# Binding a strand and its neighboring loops on a DUF2584 protein

A tyrosine, part aromatic ring and part hydrogen-bonding group, sits in a loop of our target, a DUF2584 domain-containing protein. The site around it includes nonpolar loop residues and a β-strand. We compare variants of a 75-residue minibinder against this surface. All structures and binding outcomes here are computed estimates, and none has been measured.

Target sequence: MGMPVEFNTMIVTKGKETRIEENVFELMKDGYRIYPLNIPLEVRKTKDGEKTGTAHVEKLELTDNVTKVTYRLVSLHSTN

Starting binder: SFENFKHIMLGDFRRLSKYFTLLDISVKPDGDKWKLKIVLKDKETDGSIIMTFYFKEESDAELLAKEIKEVFAQN

Folding the sequences together gives this model.
Amino acid sequence: MGMPVEFNTMIVTKGKETRIEENVFELMKDGYRIYPLNIPLEVRKTKDGEKTGTAHVEKLELTDNVTKVTYRLVSLHSTN
Amino acid sequence: SFENFKHIMLGDFRRLSKYFTLLDISVKPDGDKWKLKIVLKDKETDGSIIMTFYFKEESDAELLAKEIKEVFAQN
């Protein structure tokens, strides 16, 4: 099959992110996805949920019809 | 077939060439397969994308690598 690339502008985690450093996370997404790099993007737990934070995507690794997104969380949308 | 696969992938790379430049591309053996590794750099930032594809035949990987270079040379 070809490589149908999906352009995304929002990071939807569905609780599947893994913390690798204090503010850096890895997230595996099905398919090949391109996010704008190194600019602020919304983070949400679900596609139609509320914003939970802001992050910069720092690296994308596309192989085997999956995308590994490495992002740095720069702010949290807190209620405190 | 490889030709149909290549055609579809080149279409995707033509789209990507609008936003990224080709920073590196290589074909290397990896076990009993051939690994095509592509590194793209975002035109606007220092961000990069790494792509890895595997082929049974070296000639398929090399041909795709050559044609990807040609796509990015047009931009």
């Amino acid at each position: 099959m070809g490589m149908p690339v999906e352009f995304n502008t929002m990071i939807v985690t569905k609780g599947k992110e893994t913390r690798i450093e204090e503010n850096v996370f890895e997230l595996m997404k099905d398919g090949y996805r391109i996010y704008p790099l190194n600019i602020p993007l919304e983070v949400r737990k679900t596609k139609d949920g509320e914003k939970t934070g802001t992050a910069h995507v720092e690296k994308l690794e596309l192989t085997d019809n999956v995308t590994k997104v490495t992002y740095r969380l720069v702010s949290l949308h807190s209620t405190n | 077939s490889f030709e149909n696969f290549k055609h579809i992938m080149l279409g995707d790379f033509r789209r990507l060439s609008k936003y990224f430049t080709l920073l590196d591309i290589s074909v290397k053996p990896d076990g009993d397969k051939w690994k095509l590794k592509i590194v793209l750099k975002d035109k606007e930032t220092d961000g990069s994308i790494i792509m890895t594809f595997y082929f049974k035949e070296e000639s398929d990987a090399e041909l795709l690598a050559k044609e990807i270079k040609e796509v990015f040379a047009q931009n």

The binder's third strand pairs with the target backbone at Leu60 and Leu62, while its first helix lies against target Met1, Val5, Phe7 and Ile34. Every change is to the binder, and each design is built on the best so far, the incumbent. Changes carry forward only when a design displaces it.

## The helix and strand around target Val5

The first design is Asp12His/Thr45Ser. Asp12, in the helix, rests on target Val5, and Thr45, in a loop, on target Asn38. The binder bearing both changes is predicted to underperform the start. It has no reliable bound structure, so contacts cannot explain the loss.

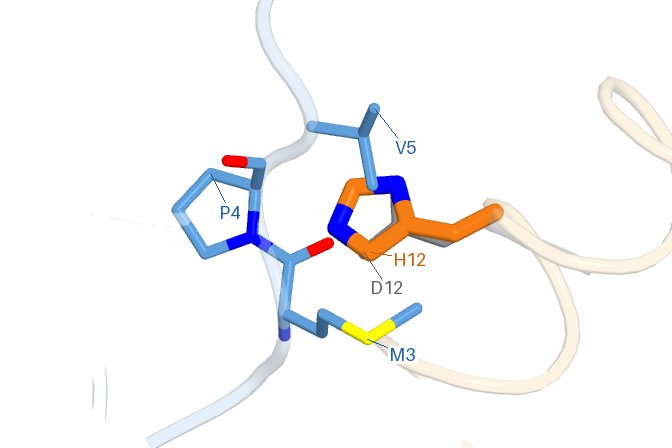
Asp12His is overlaid on the earlier pose near target Met3, Pro4 and Val5, with the old side chain gray, the new orange and target residues blue. Each close-up shows one of several predicted models, with close polar atoms joined by dashes; the text goes by what most predictions agree on, which may be fewer bonds.

Asp12Lys/Gly47Ala replaces the same aspartate and a loop glycine that grazes target Leu37 and Asn38. Checked in silico, it looks like a downgrade. No dependable pose emerges, and either the reversed charge or a stiffer loop could be responsible.

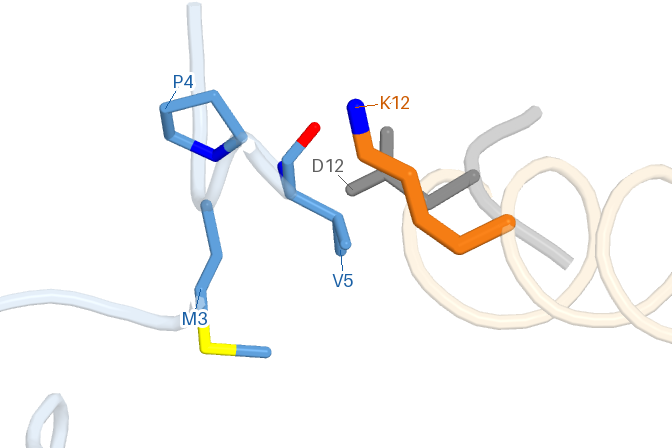
Asp12Lys is shown beside target Met3, Pro4 and Val5.

Asp12His/Met51Trp combines the histidine with a change in the third strand, where Met51 touches target Leu62. The models say this strongly favors complex formation, and it becomes the incumbent. Trp51 spans target Val5, Tyr32 and Leu62, while His12 keeps Val5 and hydrogen-bonds to the backbone of target Met3. Binder Ser48 gains backbone bonds to target Glu58 and Leu60, and Thr45 a bond to target Asn38, although Phe53 eases off Tyr32. The broad indole plausibly fills nonpolar space and steadies the paired strands, but the two changes share the credit.

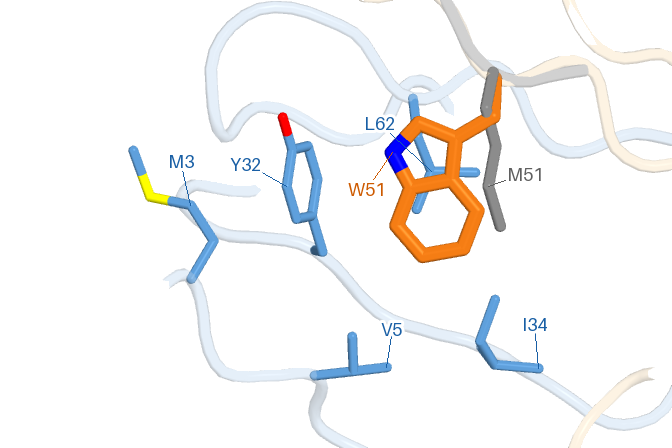
Met51Trp is shown among target Val5, Tyr32, Ile34 and Leu62.

## The paired strands and their flanks

Ser48Tyr/Ile50Tyr alters two residues that pair through their backbones, with Ile50 also leaning on target Glu61. Its predicted effect is to leave binding about as it is, so the incumbent stays. Tyr50 lies against target Lys59 and Glu61, but Tyr48 lacks the bond to Glu58 and binder Phe5 leaves target Met1. Gains and losses may cancel.

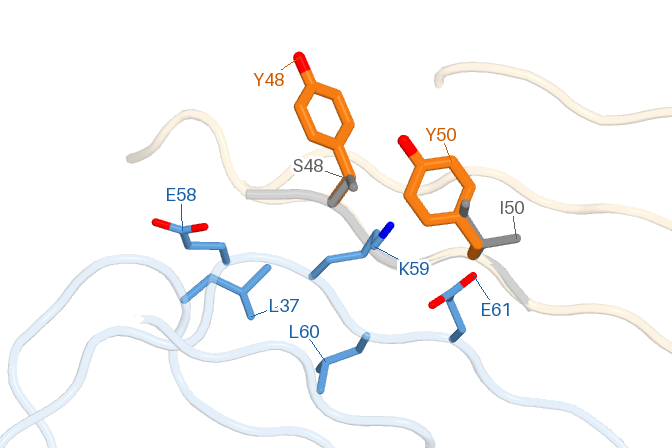
Ser48Tyr/Ile50Tyr is shown along target Glu58 through Glu61.

Ile49Tyr/Ile50Trp changes Ile50 again, along with Ile49, which nestles against target Ile34 and Leu60. Here the computed takeaway is that binding deteriorates sharply. No convincing complex forms in the model, perhaps because the rings crowd a surface that accommodates isoleucine.

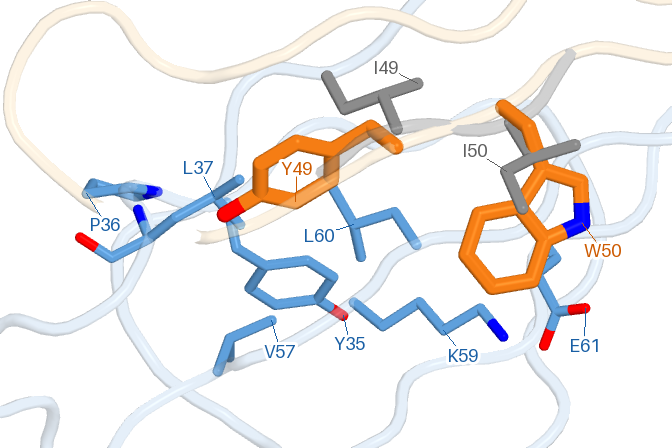
Ile49Tyr/Ile50Trp is overlaid on the earlier pose near target Leu37, Lys59, Leu60 and Glu61.

Arg15Leu/Phe53Tyr replaces a helix arginine lying on target Phe7 and a strand phenylalanine that only brushes target Tyr32. With these in place, predicted binding falls steeply. Leu15 still meets Phe7 and Tyr53 settles against Tyr32, while binder Phe5 loses target Met1. These contacts do not explain so large a drop.

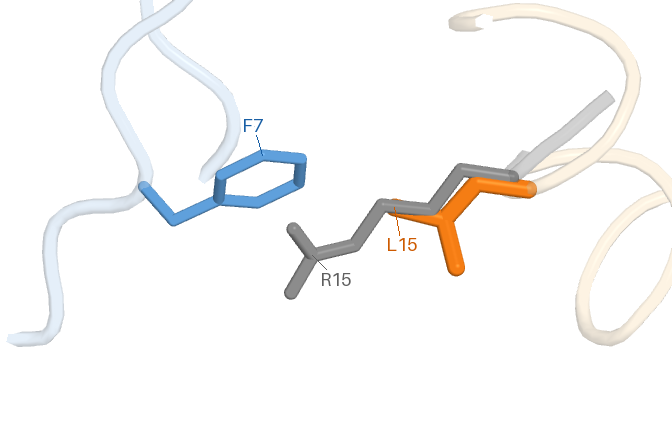
Arg15Leu is shown beside target Phe7.

Arg15Gln/Ile49Trp exchanges that arginine and the isoleucine facing target Ile34 and Leu60. This binder is expected to fall far short of the incumbent, and its placement is uncertain. Tryptophan may be too bulky here, and glutamine cannot offer the cation that arginine can present to an aromatic ring.

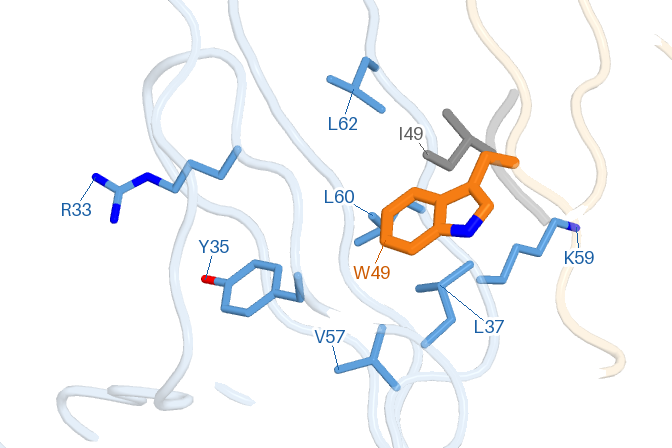
Ile49Trp is overlaid on the earlier pose near target Leu37, Leu60 and Leu62.

Ser48Glu/Trp51Ile changes the serine paired with target Glu58 and Leu60 and the tryptophan reaching target Val5, Tyr32 and Leu62. In silico, it looks like a major downgrade, with no trustworthy pose. Isoleucine probably cannot cover the indole's surface, and the new glutamate may also repel Glu58.

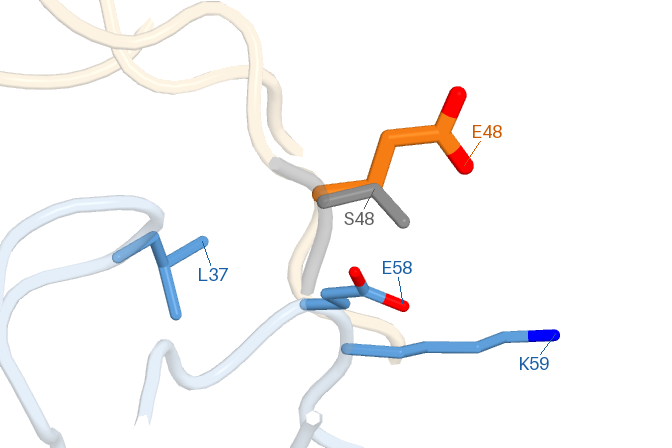
Ser48Glu is shown near target Leu37, Glu58 and Lys59.

Thr45Ser/Ser48Ile alters the same serine and the loop threonine bonded to target Asn38. It is predicted to favor complex formation and becomes the incumbent, retaining His12 and Trp51. Both positions keep their partners, so contacts do not explain the gain. One possibility is that β-branched isoleucine, which prefers extended backbones, holds the strand ready for pairing. Notice that His12 and Ser45, unfavorable together in the starting binder, now coexist in the incumbent: background seems to matter.

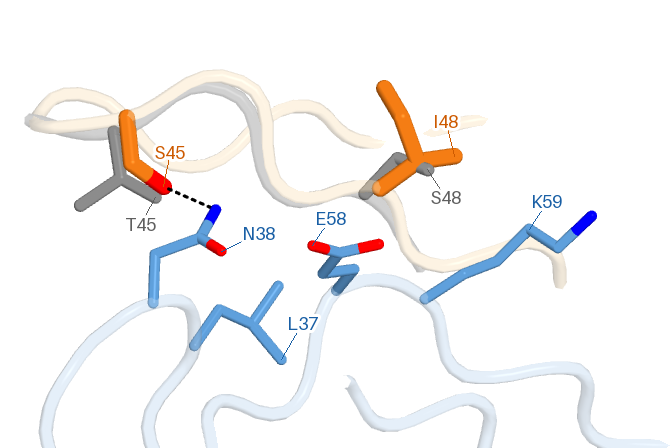
Thr45Ser/Ser48Ile is shown with target Leu37, Asn38, Glu58 and Lys59.

## Side chains facing target Tyr32, Ile34 and Leu60

Ile50Val/Phe53Leu trims one side chain resting on target Glu61 and another skimming target Tyr32. What this does to modelled binding is leave it much the same, and neither change is kept. Val50 loses the Glu61 contact but preserves the backbone bonds, and Leu53 still skims Tyr32. The backbone seems to do most of the work at position 50.

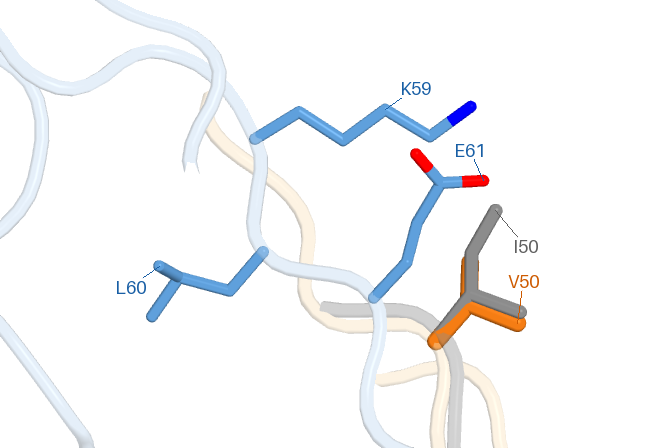
Ile50Val is shown beside target Lys59, Leu60 and Glu61.

His12Arg/Ile49Met replaces the histidine on target Met3 and Val5 and the isoleucine on target Ile34 and Leu60. The takeaway is that predicted binding holds steady, so the incumbent remains. Met49 keeps both partners and adds target Leu62. Arg12 merely grazes target Tyr32, and binder Arg15, Leu16 and Trp51 lose target Phe7, Ile34 and Val5, respectively. Flexible, nonpolar methionine may compensate for a looser helix.

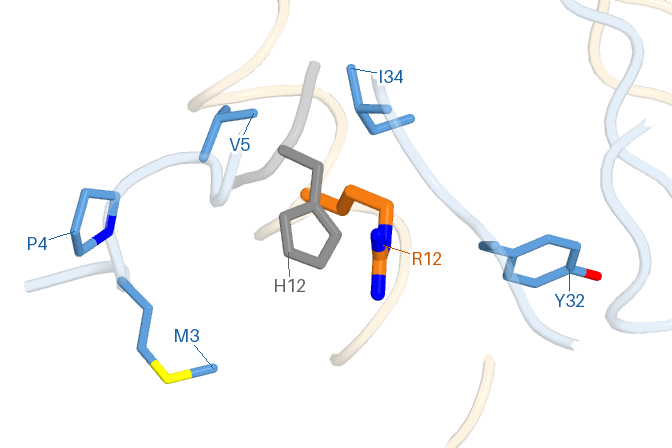
His12Arg is shown with target Met3, Val5 and Tyr32.

Ser45Leu/Ile49Gly removes the hydroxyl beside target Asn38 and the whole side chain facing target Ile34 and Leu60. With both changes in place, computed binding plunges, and no pose is credible. Glycine would leave a gap and is a poor strand former, though Leu45 may contribute.

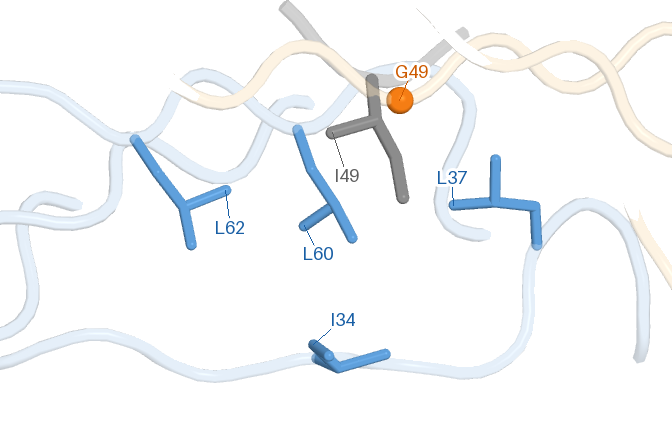
Ile49Gly is shown among target Ile34, Leu37, Leu60 and Leu62.

Thr52Leu/Phe53Val changes a threonine whose backbone bonds to target Leu62 and Thr63, plus the phenylalanine near target Tyr32. The resulting binder is predicted to perform like the incumbent and is not adopted. It docks differently, however: Leu52 lies on target Lys59 and Glu61 and pairs with Leu60 and Leu62, while Val53 brushes Leu62. Position 52 takes over the pairing role of position 50, suggesting a two-residue slide of the strand.

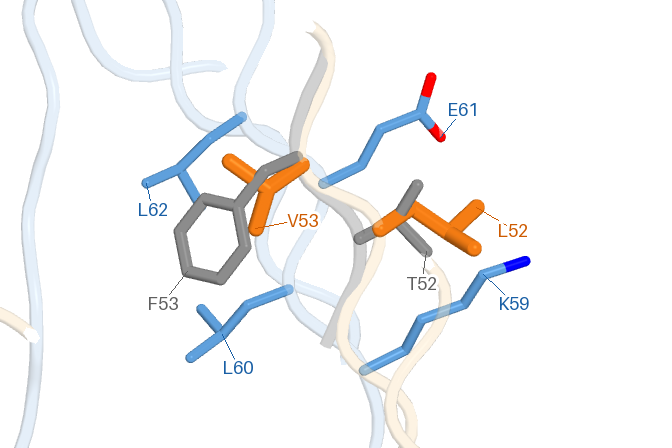
Thr52Leu/Phe53Val is shown along target Lys59 through Leu62, with the old binder overlaid on the new pose.

Leu16Ile/Ile49Thr alters two residues that share target Ile34, with Leu16 also touching target Phe7 and Ile49 target Leu60. Checked computationally, it looks like a severe downgrade, and the bound arrangement is unresolved. Threonine retains β-branching but is smaller and polar, which probably suits this patch poorly. Isoleucine may also fit the helix less well.

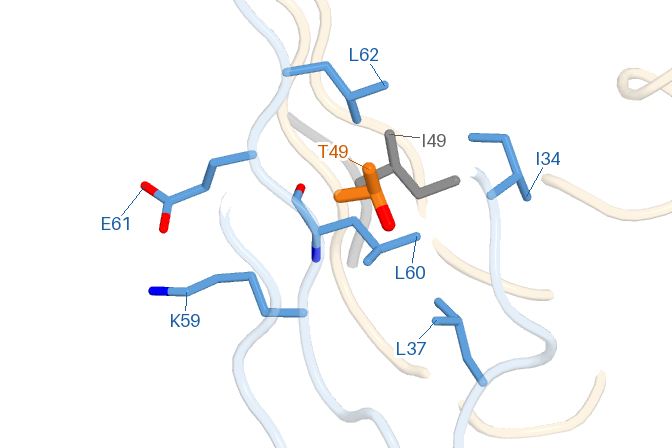
Ile49Thr is overlaid on the earlier pose near target Ile34, Leu37 and Leu60.

Trp51Ile/Thr52Tyr replaces the indole across target Val5, Tyr32 and Leu62, and the backbone-paired threonine next to it. By prediction, this strongly disfavors complex formation, leaving no well-defined pose. Both designs containing Ile51 fare badly, which points to the lost indole without isolating it.

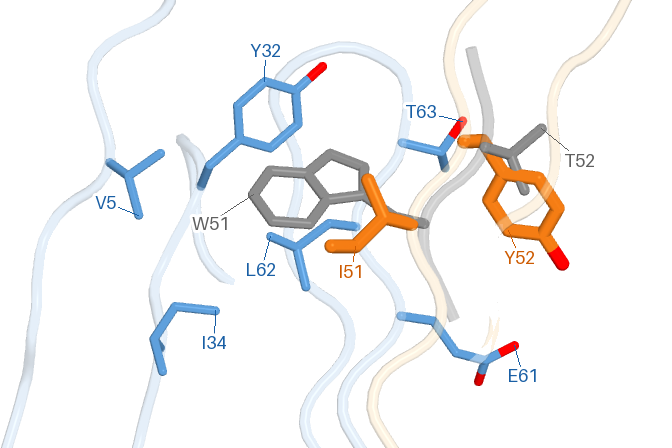
Trp51Ile/Thr52Tyr is shown with target Val5, Tyr32, Leu62 and Thr63.

## The helix face and the target's N-terminal segment

Leu16Val/Asp46Leu shortens the leucine on target Phe7 and Ile34 and replaces a loop aspartate that scarcely reaches target Asn38. The expected effect is to leave binding roughly unchanged, and the incumbent stands. Val16 keeps only Phe7. Binder Ser45 moves its hydrogen bond from Asn38 to the backbone of target Leu37, binder Glu44 bonds to Asn38, and Phe53 settles on target Tyr32. These adjustments may offset the lost packing.

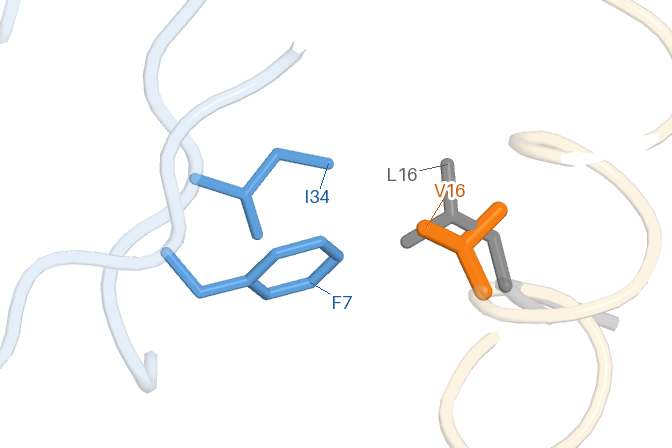
Leu16Val is shown beside target Phe7 and Ile34.

Arg15Tyr/Thr52Tyr exchanges the arginine on target Phe7 and the threonine paired with target Leu62 and Thr63. The modelled takeaway is that binding deteriorates greatly. Tyr15 instead bonds to target Asn38, Tyr52 pairs with target Leu60 and Leu62, and Leu16 loses target Ile34. Leu52 tolerates a similar strand shift, so the displaced helix contacts may be the greater cost.

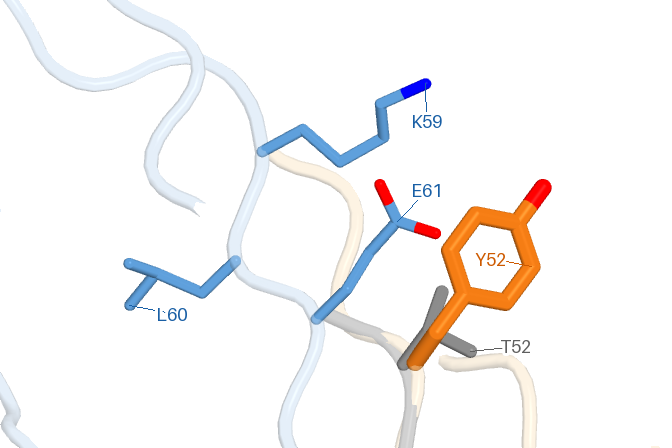
Thr52Tyr is shown near target Lys59, Leu60 and Glu61, with the old binder overlaid on the new pose.

Ile8Pro/His12Ser changes two helix residues, Ile8 against target Gly2 and His12 against target Met3 and Val5. With this pair in place, predicted binding falls a long way. The binder sits differently, and both new residues only graze target Phe7. Proline, lacking a backbone NH, probably disturbs the helix, and serine has less reach than histidine.

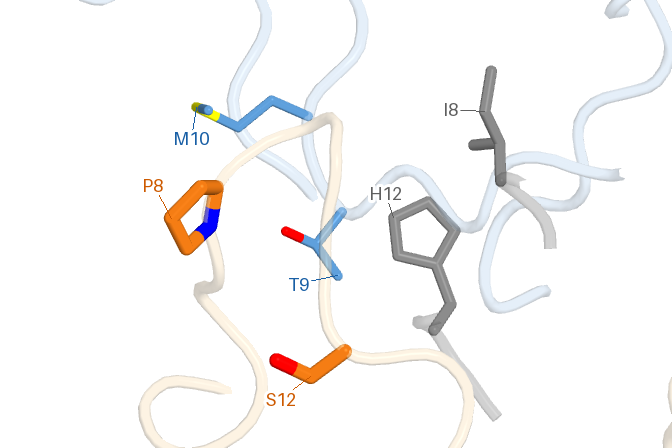
Ile8Pro/His12Ser is shown near target Thr9 and Met10, with the old binder overlaid on the new pose.

Ile8Trp/Ile48Tyr replaces the isoleucine on target Gly2 and the one paired with target Glu58 and Leu60. The binder bearing them is predicted to underperform the incumbent. Yet Trp8 covers target Gly2, Met3 and Pro4 and bonds to the Met3 backbone, while Tyr48 keeps its pairing. The contacts leave the loss unexplained, although giving up β-branching at position 48 could matter.

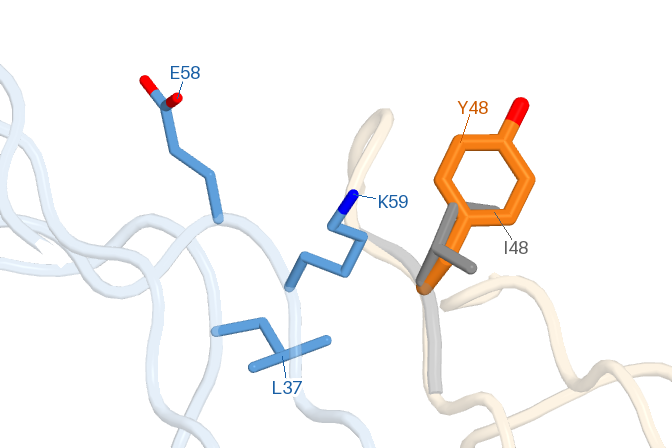
Ile48Tyr is shown beside target Leu37, Glu58 and Lys59.

## The whole interface

The best design overall is Asp12His/Thr45Ser/Ser48Ile/Met51Trp, with a confidently modelled interface and far better predicted binding than the start.

Its sequence: SFENFKHIMLGHFRRLSKYFTLLDISVKPDGDKWKLKIVLKDKESDGIIIWTFYFKEESDAELLAKEIKEVFAQN

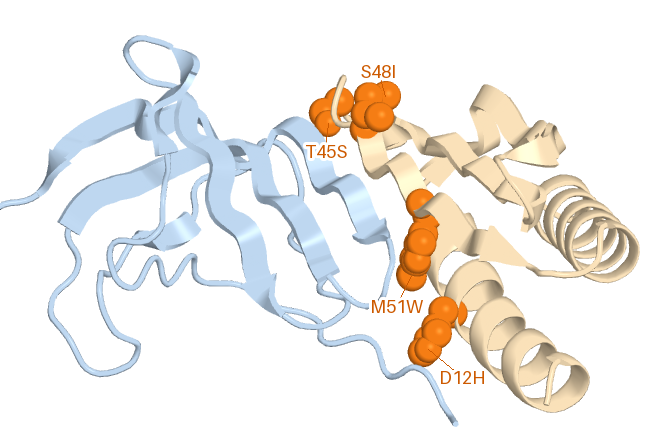
The whole complex shows the target in pale blue and the binder in pale orange, with side chains that differ from the start as orange spheres.

The predictions favor a binder strand, positions 48 to 52, bonded through its backbone along target Glu58 to Thr63. They prefer isoleucine at 48, a medium nonpolar side chain such as isoleucine or methionine at 49 against target Ile34 and Leu60, and tryptophan at 51 across target Val5, Tyr32 and Leu62. In the favored helix, His12 meets target Met3 and Val5, Arg15 lies on target Phe7, and aliphatic residues occupy 8 and 16. A small hydroxyl side chain at 45 suits target Asn38, while 50 and 53 appear more forgiving.

Because the changes come in pairs, these preferences are inferences. On that basis, the predictions argue against aromatic, polar or absent side chains at 49, shrinking Trp51, replacing Arg15, and putting proline in the helix.